Side-chain changes in a nanobody against Helicobacter holo-[acyl-carrier-protein] synthase

The target is holo-[acyl-carrier-protein] synthase from an unclassified Helicobacter: MFEVGIDLIHISRIKDASLKYGEHFLRRFLNEDELKLVTLESNINYQKVAGVWALKEACAKALKTGIGRELSFHDMVYFKTSSAPNLTLSPRALEKFKVKKISVSLSHDKDLLIAICNIFKD

The starting binder is a 113-residue nanobody: DVQLQASGGGSVQAGGSLRLSCVASQNIFRNAVMGWYRQVPGSQRERVALIGRSDTYYAGSVEGRFTISRDNAKNSIYLQMNNLKPEDSAVYYCRAFYTEEYWGQGTQVTVSS

Predicted starting complex, target first:
Amino acid sequence: MFEVGIDLIHISRIKDASLKYGEHFLRRFLNEDELKLVTLESNINYQKVAGVWALKEACAKALKTGIGRELSFHDMVYFKTSSAPNLTLSPRALEKFKVKKISVSLSHDKDLLIAICNIFKD
Amino acid sequence: DVQLQASGGGSVQAGGSLRLSCVASQNIFRNAVMGWYRQVPGSQRERVALIGRSDTYYAGSVEGRFTISRDNAKNSIYLQMNNLKPEDSAVYYCRAFYTEEYWGQGTQVTVSS
């Protein structure tokens, strides 16, 4: 069974929240490895931060759940192969949602960023 | 594509130990959720143990007796099976989930009374 989720955001909203609330905001949805992926020489790339946020939101929508008790931000793990974005799940979420395949894509234009997450599951 | 090679099965007496190994063919191992499943004839394949980046999960029937571990440098996972019981007899399959699931060929574990 294929499911799809989409999230559309303004990059500036993520940047403003990051600057206002600091590293506490980022660590709410980024693990240490993800934080390294969005940081270059101590500078945060807010377009990449927004991308990770939007991918995790799109994944939760594809699983037809909110982010909370059933699926946390840290149950979804962002990483790259070559230059392509990827998303995988924690062992807990993988078992709970019976996911067999995840495919993601990102696109942005100026301040708008869209993420799509396709999931094949039982 | 990812290929998985499982090994280490065999026959042991009840109370004995075995160590299963599974080697992944590609260097995507770090981000994969790896695991062991088992199947007896006529039953569905059941989860035995899963290992992610820093967390593990066990079936209740094996908790305390089995230990899953990973060696990212060797693209390998292991299942140490202690205090084996006849009900642990099954074909054991390793599984990797990167962005898609991959299955290895099974390895037979047989525990005699």
């Amino acid at each position: 069974m294929f499911e799809v989720g989409i999230d559309l955001i303004h990059i500036s909203r993520i940047k403003d929240a990051s600057l206002k609330y600091g590293e506490h905001f980022l660590r709410r949805f980024l693990n240490e490895d993800e934080l390294k992926l969005v940081t270059l020489e101590s500078n945060i790339n807010y377009q990449k931060v927004a991308g990770v946020w939007a991918l995790k939101e799109a994944c939760a929508k594809a699983l037809k759940t909110g982010i909370g008790r059933e699926l946390s931000f840290h149950d979804m793990v962002y990483f790259k192969t070559s230059s392509a974005p990827n998303l995988t799940l924690s062992p807990r979420a993988l078992e709970k949602f019976k996911v067999k395949k995840i495919s993601v894509s990102l696109s942005h234009d100026k301040d708008l960023l869209i993420a799509i997450c396709n999931i094949f599951k039982d | 594509d990812v290929q998985l090679q499982a090994s280490g099965g065999g026959s042991v007496q009840a109370g004995g130990s075995l160590r299963l190994s599974c080697v992944a063919s590609q260097n995507i191992f770090r981000n994969a959720v790896m695991g062991w499943y088992r199947q007896v004839p006529g039953s569905q394949r059941e989860r035995v143990a899963l290992i992610g980046r820093s967390d593990t999960y066990y079936a209740g029937s094996v908790e305390g007796r089995f230990t899953i571990s990973r060696d990212n440098a060797k693209n390998s996972i292991y299942l140490q099976m202690n205090n084996l019981k006849p009900e642990d007899s099954a074909v054991y399959y390793c599984r990797a989930f990167y962005t898609e699931e991959y299955w290895g060929q099974g390895t037979q574990v047989t525990v005699s009374s």

The site combines a helical patch, including target P91, R92, L94 and E95, with strands carrying F79, N86, T88 and K100 to I102. CDR2 covers the proline, CDR3 forms backbone hydrogen bonds along the strands, and framework R47 pairs with target E95. CDR1 and CDR2 each offer an arginine to target D33.

Numbering is sequential along each chain, with no antibody scheme. All structures and binding outcomes here are computed, not measured. Each round starts from the best design so far, the template.

Round 1 makes the CDR3 substitution F97L, and computed binding goes down. The phenylalanine lies against target L94, V99, K100, K101 and I102, whereas leucine reaches only L94. Other contacts go too, including the backbone hydrogen bond from binder Y98 to target T88, so the ring may help seat the loop.

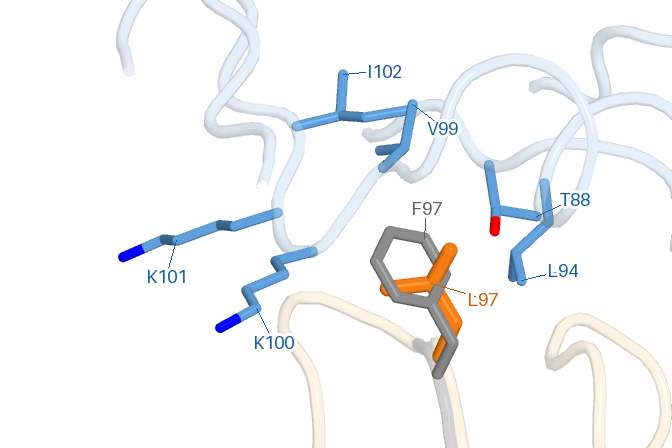
F97L is shown with target T88, L94 and V99 to I102, with the old side chain gray, the new one orange and the target residues blue. In every panel, a dashed line is a polar contact in that particular model; the text follows the consensus of the predictions, so the two can differ.

With R53H and Y57H together in CDR2, computed binding falls in round 2. The arginine forms a salt bridge with target D33, and the tyrosine rests on target P91 and R92. Histidine, short and mostly neutral, is probably a poor partner for the aspartate, but the variant cannot be placed reliably and the two effects cannot be separated.

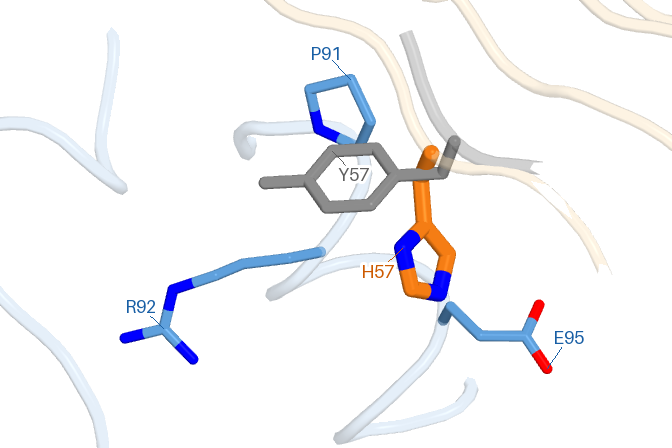
Y57H is shown beside target P91, R92 and E95.

Round 3 combines D55R with F97W, and computed binding drops sharply. In the template, CDR2's D55 touches target P91, while F97 fills the patch around target L94. Either the charge reversal or the larger ring could disturb that fit, though the model gives no dependable pose to check.

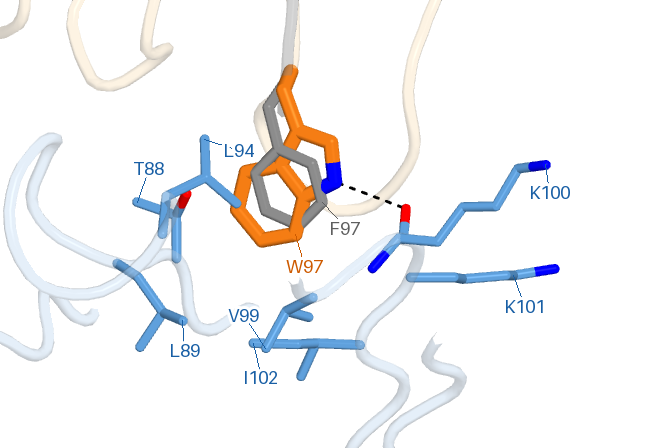
F97W appears among target T88, L89, L94 and V99 to I102.

The CDR1 substitutions N31L and V33L send computed binding far down in round 4. Binder N31 sits against target F79, and binder V33 against target P91 and L94. Leucine may be too long for the valine's space, but that is a guess, since both positions change and the new contacts are uncertain.

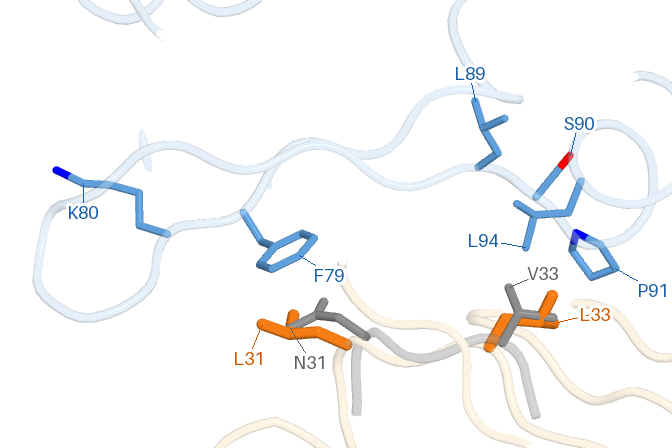
V33L and N31L are shown with target F79, P91, L94 and their neighbours.

Round 5 brings F29W and R30K into CDR1, and computed binding goes up. Binder F29 has no consistent partner, whereas the larger tryptophan reaches target F79 and T88, and binder Y98 gives up its own contact with F79. Lysine preserves the salt bridge to target D33. The added packing is the likelier explanation, although neither substitution is tested alone. Both enter the template.

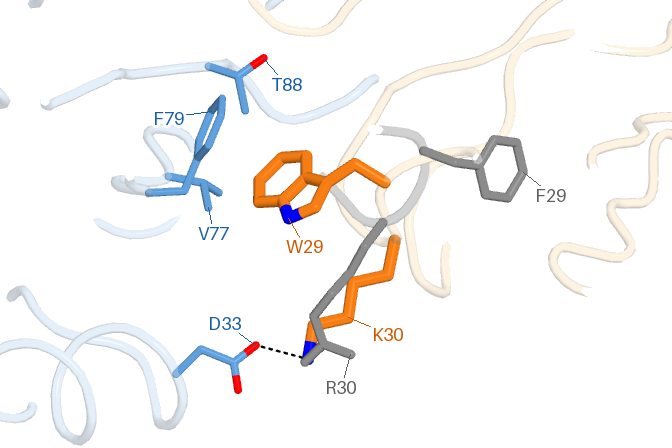
F29W and R30K are drawn with target D33, V77, F79 and T88.

In round 6, L50K and F97K lower computed binding steeply. CDR2's L50 normally lies on target P91, and F97 on the patch that includes target L94, V99 and I102. The variant's placement is uncertain, but burying charges against these nonpolar side chains would plausibly be costly.

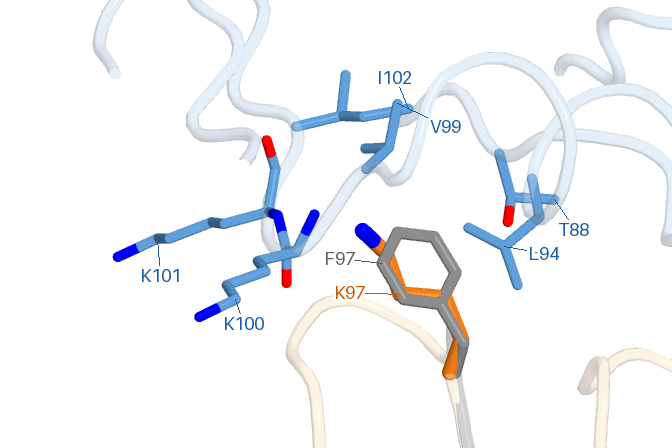
F97K, with the variant laid onto the earlier design's pose, is shown with target T88, L94 and V99 to I102.

Round 7 pairs L50K with T99I, and again computed binding goes far down. In the template, CDR3's T99 touches target F79 and N86 and shares a backbone hydrogen bond with I102. No trustworthy pose emerges for the variant. L50K is common to this loss and the previous one, which casts suspicion on it without clearing isoleucine.

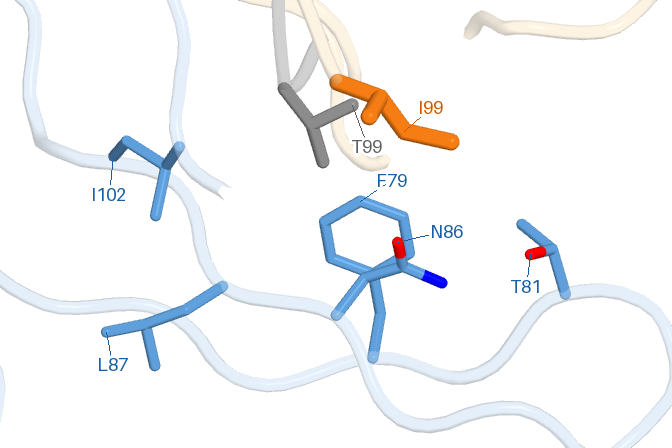
T99I is shown with target F79, T81, N86, L87 and I102.

Y57D alone raises computed binding in round 8 and is carried forward. In this template the CDR2 tyrosine leans on target R92, while the smaller aspartate settles against P91. A negative charge near the arginine may help, but no salt bridge appears, so the contacts explain the gain only partly.

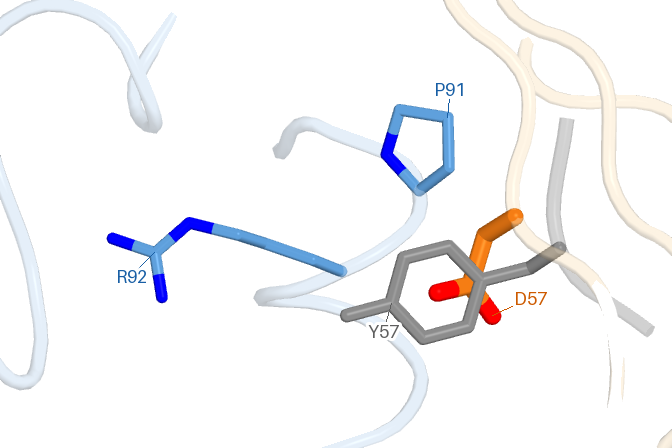
Y57D appears beside target P91 and R92.

Round 9 tries F97L on the updated template, and computed binding is essentially unchanged. Leucine now reaches target L94, V99 and K100 and takes over the backbone hydrogen bond to T88 from binder Y98. Binder T99 loses its hold on target N86 and I102, while binder V33 and R53 pick up target L89 and N31, respectively. These gains may offset the losses, and the contrast with round 1 suggests that leucine's cost depends on the rest of the binder. The template keeps F97.

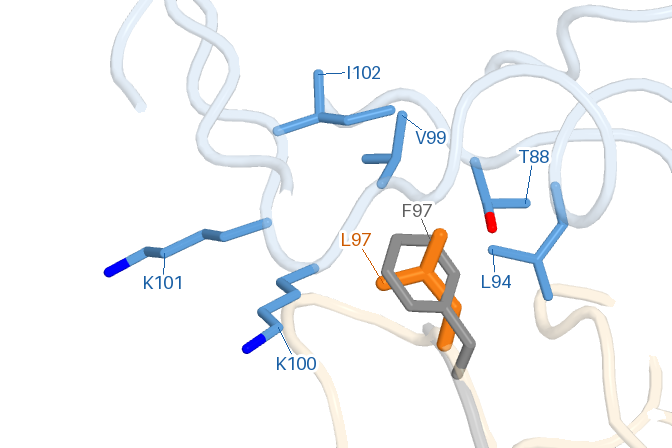
F97L is drawn with target T88, L94 and V99 to I102.

Round 10 changes CDR2 with I51L and R53H, and computed binding falls a long way. Either residue at binder position 51 only grazes target P91, but histidine trades the salt bridge with target D33 for glancing contact with D33 and V77. New contacts from binder Y37 and L50 to target E95 do not compensate. The lost charge pair is a likely cause and would also fit round 2.

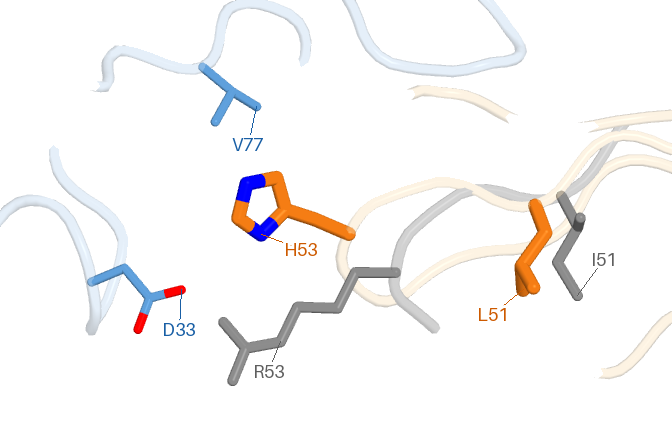
R53H and I51L are shown with target D33 and V77.

With Y98I and E100D in CDR3, computed binding rises in round 11. Isoleucine keeps the backbone hydrogen bond to target T88 and adds packing against F79, which the tyrosine no longer makes. Aspartate holds the same salt bridge to target K101 as glutamate. A compact hydrophobe may fit better now that binder W29 shares F79, though the shorter acid could also contribute. Both substitutions join the template.

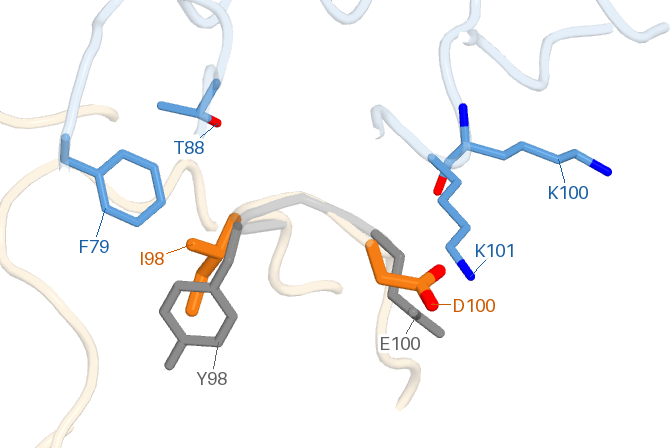
Y98I and E100D appear with target F79, T88, K100 and K101.

Round 12 introduces K30H and D100Y, and computed binding goes down. Histidine merely brushes target D33, and tyrosine lies along target K101 without pairing with its charge. Each substitution removes a salt bridge, so either or both could account for the decline.

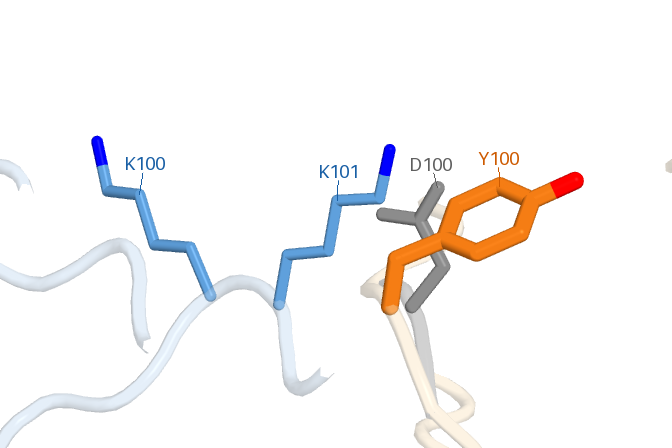
D100Y is shown beside target K100 and K101.

G52P and D55M, both in CDR2, cut computed binding severely in round 13. Proline makes fuller contact with target P91 than glycine does, but methionine loses the aspartate's contact there and finds no stable replacement. Target E95 gains binder Y37 and L50 as partners while losing its salt bridge to R47. This suggests a shifted interface, perhaps because proline restricts the loop's backbone.

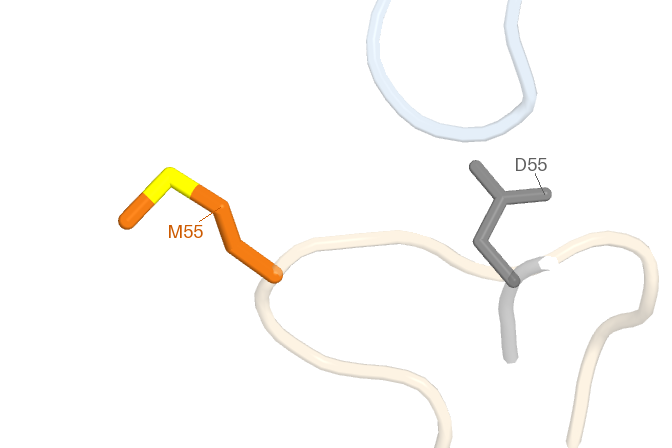
D55M is shown with the old binder laid onto the new pose and no target residue close enough to draw.

Round 14 makes I51Y and T99Y, and computed binding declines. Binder position 51 still only skims target P91, and Y99 retains the threonine's contacts with target F79 and N86 and its backbone bond to I102. The contacts do not explain this loss.

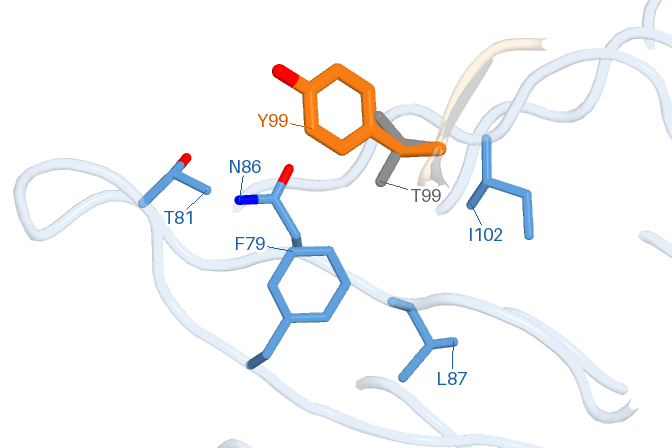
T99Y is drawn with target F79, T81, N86, L87 and I102.

In round 15, R95G and D100L take computed binding far down. In the template's CDR3, R95 donates a hydrogen bond to the backbone of target V99, and D100 pairs with target K101. Neither new side chain can do the same job, and glycine may loosen the base of the loop. This is chemical inference, as the variant's pose is unresolved.

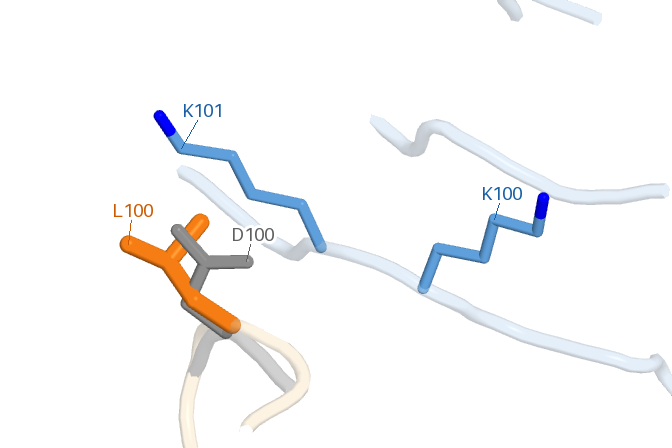
D100L, with the variant laid onto the earlier design's pose, appears beside target K100 and K101.

Round 16 combines W29S with D55N, and computed binding drops. Serine loses the tryptophan's packing against target F79 and T88, while asparagine stays on target P91 as aspartate does. The missing ring would fit the reading of round 5, although the loss of charge at binder position 55 may matter too.

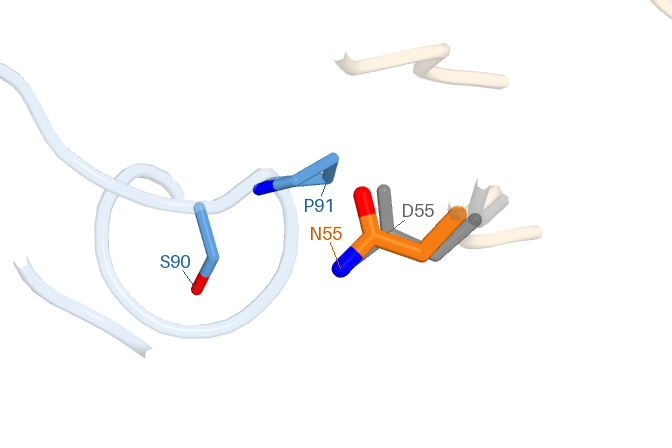
D55N is shown next to target S90 and P91.

The best design is the round 11 template, carrying F29W, R30K, Y57D, Y98I and E100D. Its computed binding is far above that of the start, and its interface is predicted with confidence. Its sequence is: DVQLQASGGGSVQAGGSLRLSCVASQNIWKNAVMGWYRQVPGSQRERVALIGRSDTDYAGSVEGRFTISRDNAKNSIYLQMNNLKPEDSAVYYCRAFITDEYWGQGTQVTVSS

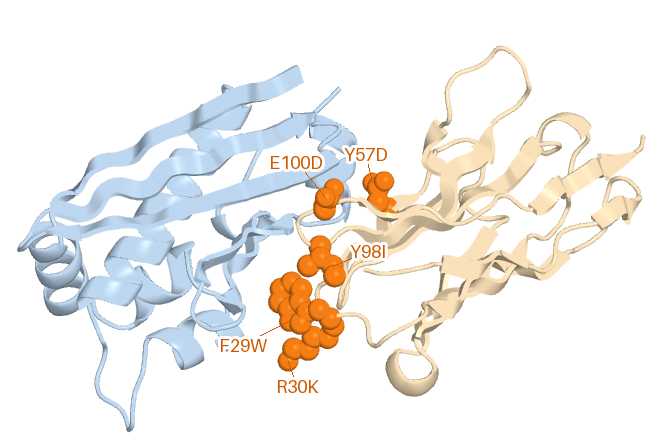
The whole final complex is shown with the target pale blue, the binder pale orange and the side chains that differ from the start as orange spheres.

The predictions favor a binder with well-fitted nonpolar packing supported by charge pairs. On the strands, that means a large aromatic at binder position 29, with compact I98 and T99, all gathered around target F79. Phenylalanine at 97 spans the patch from target L94 to I102, and leucine matches it in only one of two backgrounds. CDR3 also supplies hydrogen bonds, from its backbone to target T88, K100 and I102, and from R95 to target V99. Around target P91, the preferred set is binder V33 and L50, with glycine at 52 and aspartates at 55 and 57.

The favored charges are positive at binder 30 and 53 for target D33, positive at 47 for target E95, and negative at 100 for target K101. The changes to avoid, judging from paired substitutions, are neutral replacements in the salt bridges at 30, 53 and 100, lysine at 50 or 97, proline at 52, and added bulk at 33, 55, 97 or 99.